Designing a nanobody against a Bacillaceae PaaI family thioesterase

The target is a PaaI family thioesterase from Bacillaceae, possibly a single domain of the full protein. All structures here are computed, and the effect of each mutation is read from how a predicted interface is rated, not from experiment.

Target sequence: MGYSKKELLEKYTTFIQNATGEELEVLEHMLHGWEGKRTNQYGSYIGSWLQADRQWVDDQTYEVIIPLNKTFENPLEIVHGGVTATLLDTAMGGLANESAPDGHASVTMEMKINYLKPGKGSFLRSESIMLSKSRRTIVTEGKVYNDKDILIAHATATFYIIPIS

Starting nanobody: QVQLVESGGGLVQAGGSLRLSCAASGRTDSIVGMGWFRQAPGKERDIVAAINTETDATYYADSVKGRFTISRDNAKNTVYLQMNSLKPEDTAVYYCNASVERKGGITIINSWGQGTQVTVSS

Residues are numbered sequentially along each chain, not by an antibody scheme.

The starting design sits across a helix end and the loop that follows it. The binder's Val32 (CDR1), Asn52 and Glu54 (CDR2) and Ser99 (CDR3) all hydrogen bond with the target's Asn40, while the binder's Ala50 and Tyr59 rest on the helix at Thr39 and Glu35. CDR3 also reaches a second helix: its Arg102 forms a salt bridge with the target's Glu98, Ile109 leans on that glutamate, and Lys103 bonds to the backbone from the target's Asn97 onward. The binder's Thr107 and Asn110 meet a target strand at Arg54.

Each candidate is made from, and compared with, the best design so far, called the incumbent. All mutations are in the binder.

1. Thr107Trp, in CDR3, is expected to hurt. The threonine lies against the target's Arg54, and the tryptophan keeps that contact while reaching Gly94 and Asn97 on the target helix. The binder's Ala57 also settles against the target's Arg38. These added contacts do not explain the setback, but they show that touching more surface need not improve a design.

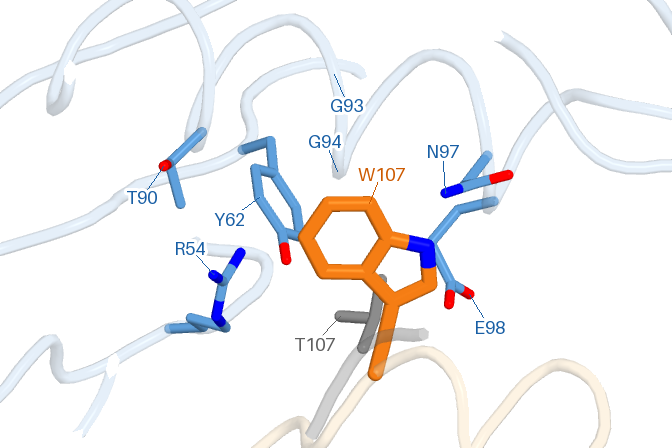
Thr107Trp near the target's Arg54, Gly94 and Asn97, with the old side chain gray, the new one orange and target residues blue, as in all close-ups. Here and below, any dashes link polar atoms that lie close in one sampled model; the text counts only contacts that most of the models share.

2. Asn52Gln, in CDR2, is expected to give a much weaker binder. The asparagine hydrogen bonds to the target's Arg38 backbone and to Asn40, and nestles against Thr39. Glutamine only rests on Asn40, and the binder's Glu54 loses its bond to that residue too, although framework Phe37 picks up the target's Gln41. The amide is the same but sits one carbon farther out, probably too far for this network.

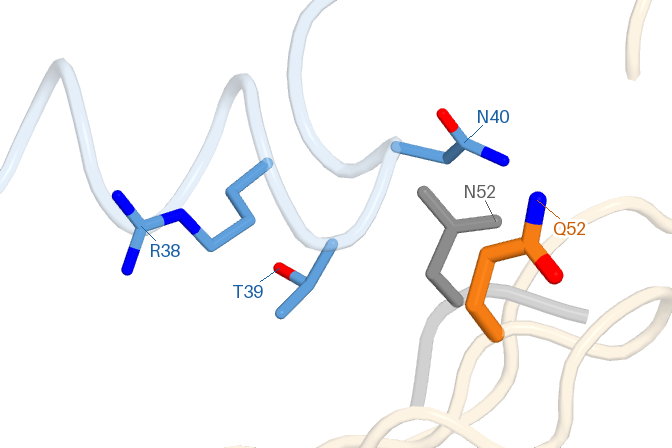
Asn52Gln beside the target's Arg38, Thr39 and Asn40.

3. Ala57Val, also in CDR2, is expected to help. Alanine only grazes the target's Arg38 and Thr39, whereas valine sits against Arg38. Arginine has a hydrocarbon stem beneath its charged tip, so a small branched side chain plausibly fills a gap here. This candidate becomes the incumbent, and Val57 is carried forward.

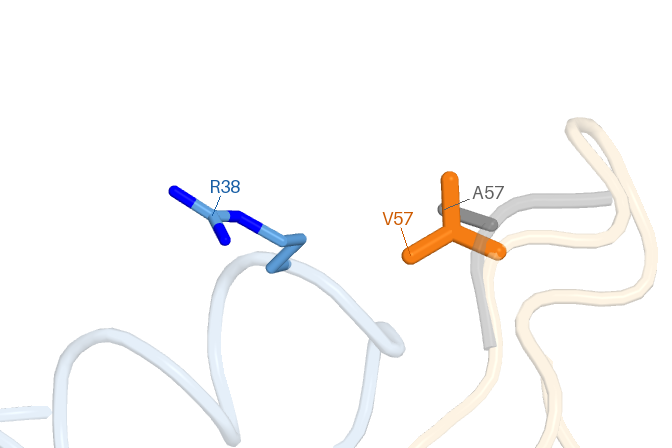
Ala57Val beside the target's Arg38.

4. Lys103Gly, in CDR3, is expected to hurt badly. The lysine hydrogen bonds to the target backbone at Asn97, Ala100, Pro101 and His104, and lies against Asn97 and Ile164. Glycine hardly makes contact, and although the binder's Ile108 gains the target's Tyr42, Asn110 loses a bond to the target's Arg54 backbone. Carbonyls at the end of a helix suit a positive amine, so the lysine likely anchors CDR3.

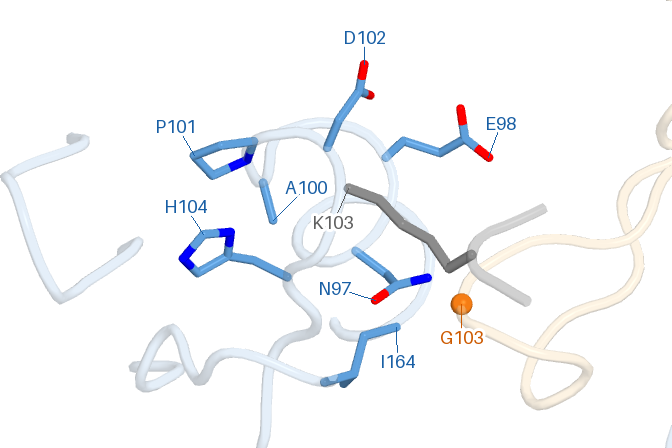
Lys103Gly near the target's Asn97, Ala100, Pro101, His104 and Ile164.

5. Ile51Ala, in CDR2, is expected to make little difference. Either side chain only brushes the target's Thr39, so there is little interface to lose. The incumbent keeps its isoleucine.

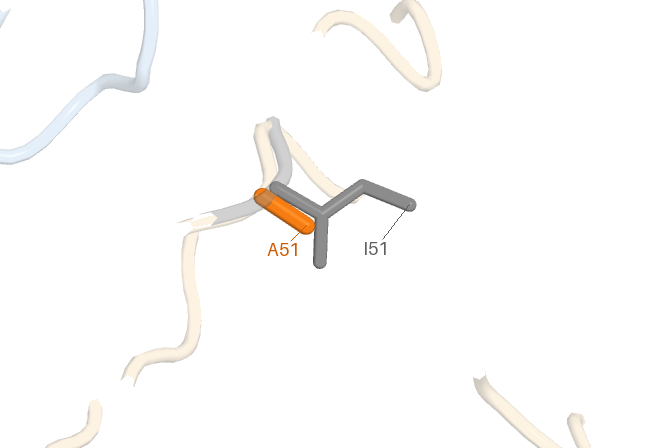
Ile51Ala, with no target residue close enough to be drawn.

6. With Gly33Phe, in CDR1, the design is expected to be a far weaker binder. Glycine skims the target's Thr39 and Asn40, while the ring presses on both and on Gln41. The binder's Asn110 gains a bond to the target's Asp53, but Ala50 and Val57 come off the target helix and Ser99 loses its bond to the target's Asn40 backbone. The bulk seems to wedge apart surfaces that already fit.

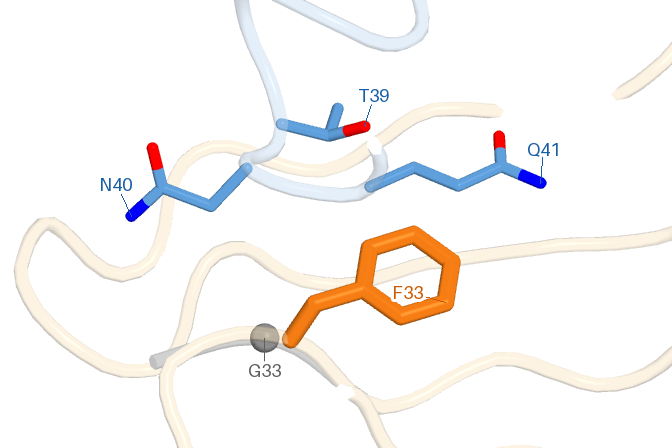
Gly33Phe against the target's Thr39, Asn40 and Gln41.

7. Glu54Phe in CDR2, together with Lys103Ser and Asn110Leu in CDR3, is expected to hurt severely. The original residues hydrogen bond, respectively, to the target's Asn40, the backbone beyond its Asn97, and the backbone of its Arg54. The candidate cannot be placed reliably on the target, so its contacts are unknown. Losing the lysine is a plausible cause, given candidate 4, but the other mutations may contribute.

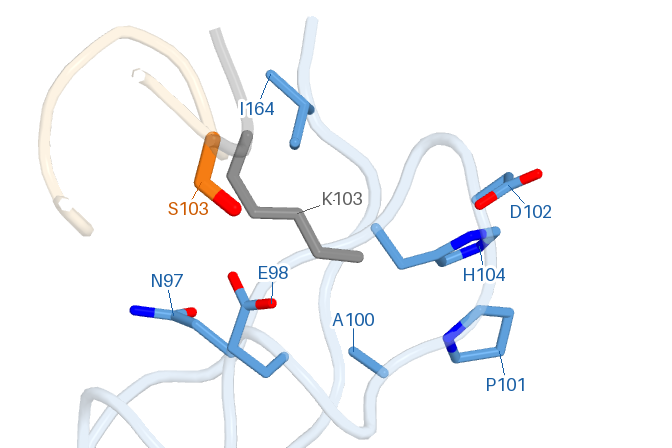
Lys103Ser near the target's Asn97, Ala100, Pro101 and His104, with the variant laid onto the earlier design's pose.

8. Combining Gly33Ala in CDR1 with Arg102Asn and Ile109His in CDR3 is expected to yield a much weaker binder. Ala33 meets the target's Asn40, Asn102 trades the salt bridge with the target's Glu98 for a hydrogen bond, and His109 adds hydrogen bonds to the target's Tyr62 and Glu98, which the isoleucine simply rests on. Elsewhere Lys103 stops leaning on the target's Asn97, and Ala50 and Ser99 lose the same contacts as in candidate 6. That echo suggests crowding at position 33, though no mutation is isolated here.

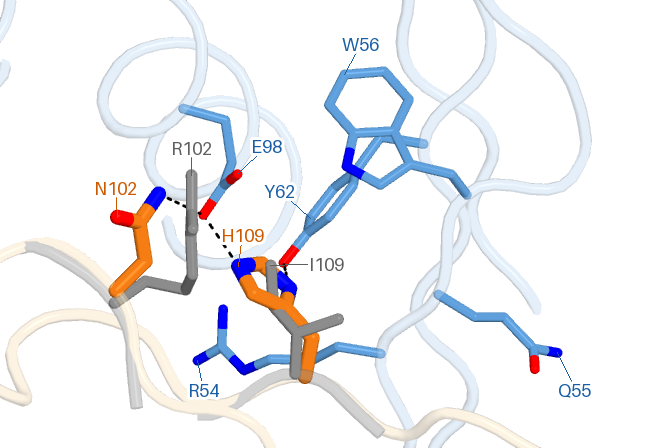
Ile109His and Arg102Asn near the target's Arg54, Tyr62 and Glu98.

9. Thr107Trp, now tested alongside Val57, is again expected to hurt. This time the tryptophan leaves the target's Arg54, lies on its Asn97 and Glu98, and hydrogen bonds to the glutamate. The binder's Lys103 no longer rests on that asparagine. With different placements in candidates 1 and 9, the large indole may simply have no comfortable seat.

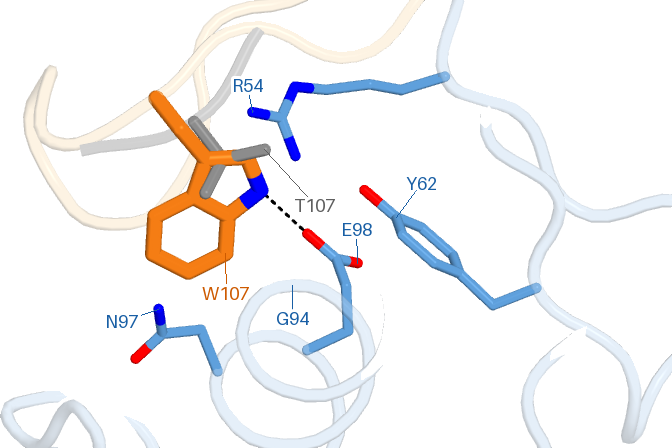
Thr107Trp among the target's Arg54, Asn97 and Glu98.

10. Tyr59Trp, in CDR2, is expected to leave binding about the same. Both rings lie against the target's Glu35, and tryptophan adds a hydrogen bond to it. Such a bond may gain little if water can satisfy the glutamate equally well. Tyr59 stays.

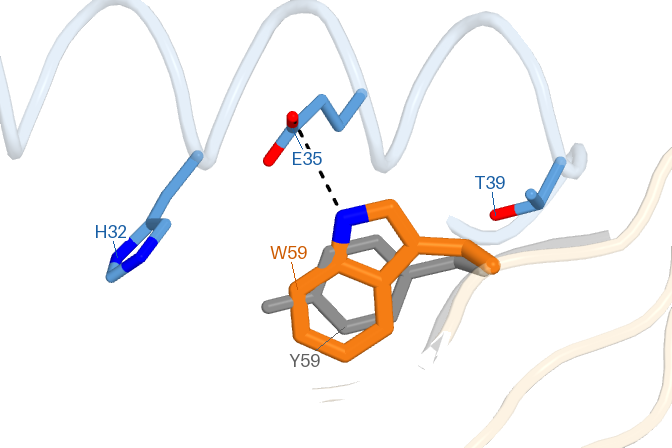
Tyr59Trp beside the target's His32, Glu35 and Thr39.

11. Val32Arg in CDR1, with Ser99His and Asn110Phe in CDR3, is expected to make a weaker binder. Arg32 keeps the valine's contacts with the target's Asn40, and His99 extends the serine's backbone bonding to the target's Thr39 and Gln41. Phe110 covers the target's Gln41 and Asp53, keeping the main-chain pairing with Arg54 but not the asparagine's additional bond. Framework Trp112 gains a bond to the target's Gln55, yet Asn52, Val57 and Ile108 each lose a contact. The larger side chains may collectively disturb the fit.

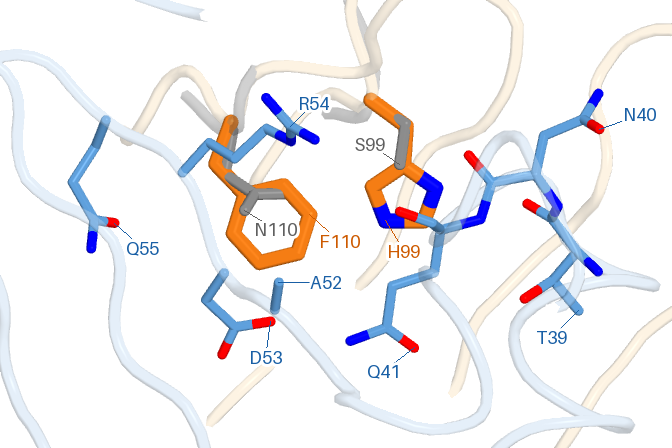
Asn110Phe and Ser99His near the target's Asn40, Gln41, Asp53 and Arg54.

12. Asn110Lys, in CDR3, is expected to give a stronger binder. Where asparagine bonds only to the target's Arg54 backbone, lysine keeps the main-chain pairing, forms a salt bridge with Asp53 and hydrogen bonds to Gln41, including its backbone. The binder's Phe37 and Asn97 also engage Gln41, and framework Glu44 bonds to the target's Ser122, while Asn52 loses some contact with the target's Asn40. A long, positive side chain appears well suited to linking the acidic strand residue with the polar loop. Lys110 joins Val57 in the new incumbent.

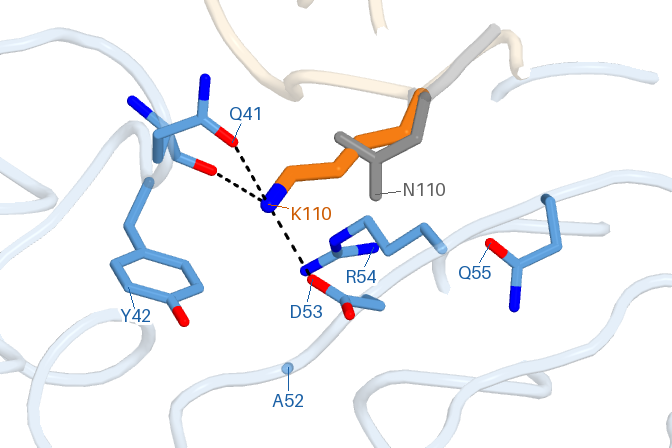
Asn110Lys among the target's Gln41, Asp53 and Arg54.

13. Lys103Gly, repeated on this incumbent, is once more expected to hurt badly. The lysine again bonds to the target backbone from Asn97 to His104, and without it no dependable placement emerges. The added contacts of Lys110 apparently cannot substitute for this anchor.

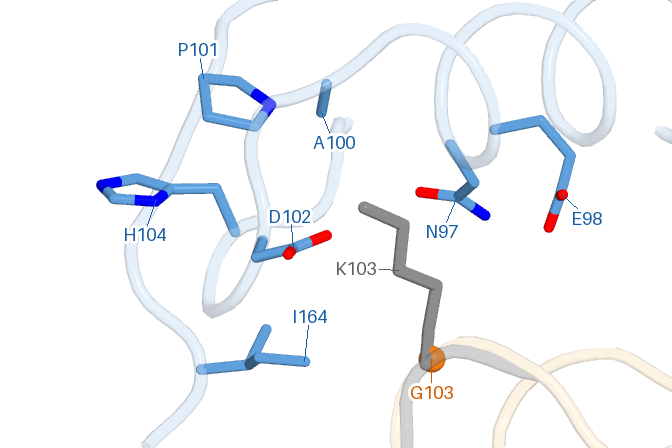
Lys103Gly near the target's Asn97, Ala100, Pro101 and His104, with the variant laid onto the earlier design's pose.

14. Gly35Arg, in CDR1, is expected to produce a far weaker binder. Glycine is scarcely in touch with the target's Gln41, and arginine pushes up against it. Although Asn52 regains its fuller contact with the target's Asn40, the binder's Phe37, Glu44 and Asn97 lose the contacts that arrived with Lys110. The arginine probably takes up room that Gln41 needs.

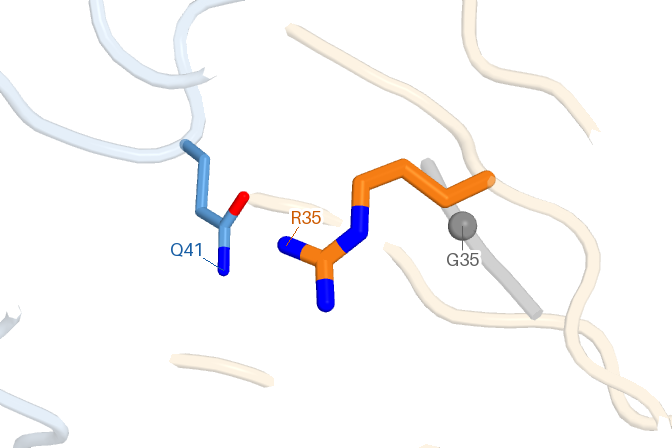
Gly35Arg beside the target's Gln41.

15. Ile109Phe, in CDR3, is expected to hurt. Isoleucine fits among the target's Arg54, Tyr62 and Glu98, whereas the ring gives up Glu98 and extends along the strand to Gln55 and Trp56. The binder's Arg102 loses some contact with the target's Glu98, Ile108 leaves the target's Asn40, and Glu44 loses its bond to Ser122. The compact isoleucine seems better at joining the target's strand and helix.

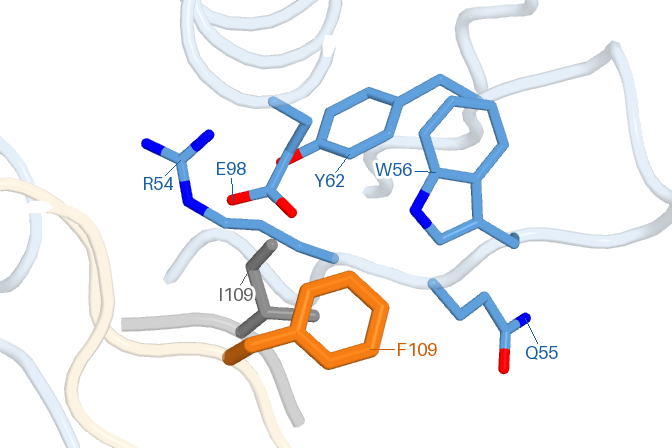
Ile109Phe near the target's Arg54, Gln55, Trp56, Tyr62 and Glu98.

16. Glu101Leu, Arg102Gly and Thr107Tyr, all in CDR3, are together expected to help. Position 101 has no persistent target contact before or after, and Gly102 gives up the salt bridge with the target's Glu98. Tyr107 keeps the threonine's contact with the target's Arg54 and adds Gly94 and Asn97. Lys103 shifts, exchanging bonds to the target's Pro101 and His104 for a salt bridge with Asp102 and bonds from its own backbone to Asn97 and Glu98. Glycine may let the loop settle closer, but credit cannot be divided, particularly as tryptophan reaches the same residues as Tyr107 in candidate 1 without benefit. All three mutations enter the incumbent.

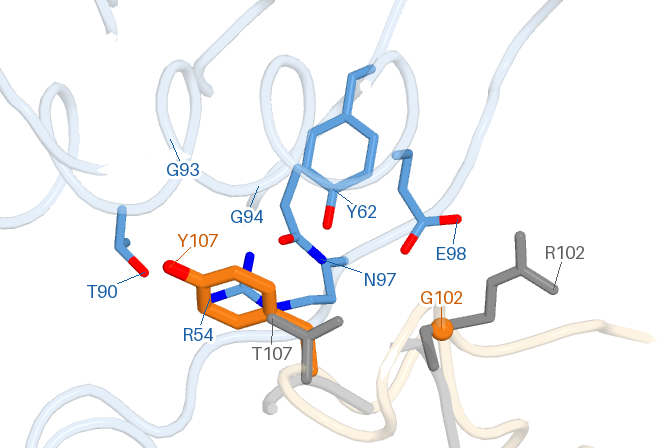
Thr107Tyr and Arg102Gly near the target's Arg54, Gly94, Asn97 and Glu98.

17. Asn97Lys, in the binder's CDR3, is expected to leave a weaker binder. The asparagine hydrogen bonds to the target's Gln41, which lysine hardly reaches. The binder's Phe37 and Ala50 lose hold of Gln41 too, and Lys110 loses a bond to it, though Asn52 and Val57 regain contacts with the target's Asn40 and Arg38. A short, neutral amide likely fits this tight cluster better than another long positive side chain.

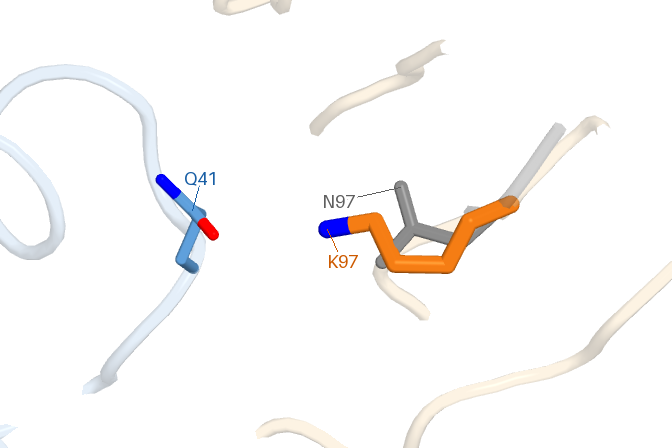
The binder's Asn97Lys beside the target's Gln41.

The best design overall is candidate 16, which carries Ala57Val, Glu101Leu, Arg102Gly, Thr107Tyr and Asn110Lys. Its interface is predicted with confidence, and it is expected to be a much stronger binder than the starting design.

Final nanobody: QVQLVESGGGLVQAGGSLRLSCAASGRTDSIVGMGWFRQAPGKERDIVAAINTETDVTYYADSVKGRFTISRDNAKNTVYLQMNSLKPEDTAVYYCNASVLGKGGIYIIKSWGQGTQVTVSS

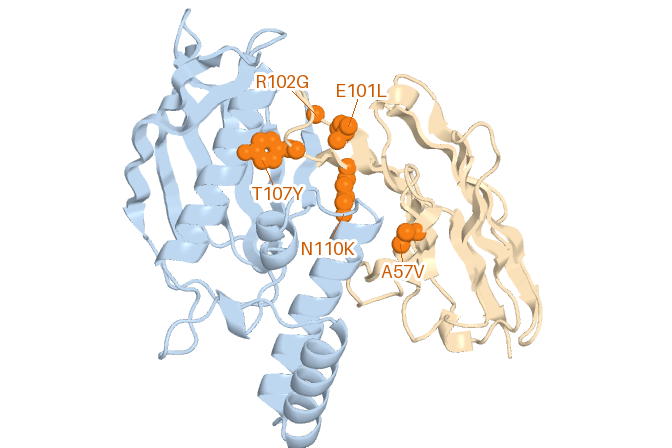
The whole final complex, with the target pale blue, the binder pale orange and the side chains that differ from the start shown as orange spheres.

Against this target, the predictions favor a close, polar fit around its Asn40 and Gln41. Short amides at binder positions 52 and 97 serve best, supported by hydrogen bonds from Val32, Glu54 and Ser99, while glycines at 33 and 35 appear to leave necessary room. They also favor lysine at 103, to engage the target's helix end near Asn97 and Glu98, and at 110, to link the target's Asp53 and Gln41.

Moderate bulk suits the remaining positions: isoleucine at 109 between the target's Tyr62 and Glu98, and valine at 57, although its contact with the target's Arg38 is not retained in the final model. Tyr107 is supported only in combination with Leu101 and Gly102. Positions 51 and 59 tolerate the substitutions tried, and the salt bridge from Arg102 appears dispensable in the final loop.

The predictions argue against removing Lys103, lengthening the binder's Asn52 or Asn97, putting large side chains at 33 or 35, and using tryptophan at 107 or phenylalanine at 109. Above all, they disfavor a new contact that comes at the expense of the network around the target's Asn40 and Gln41.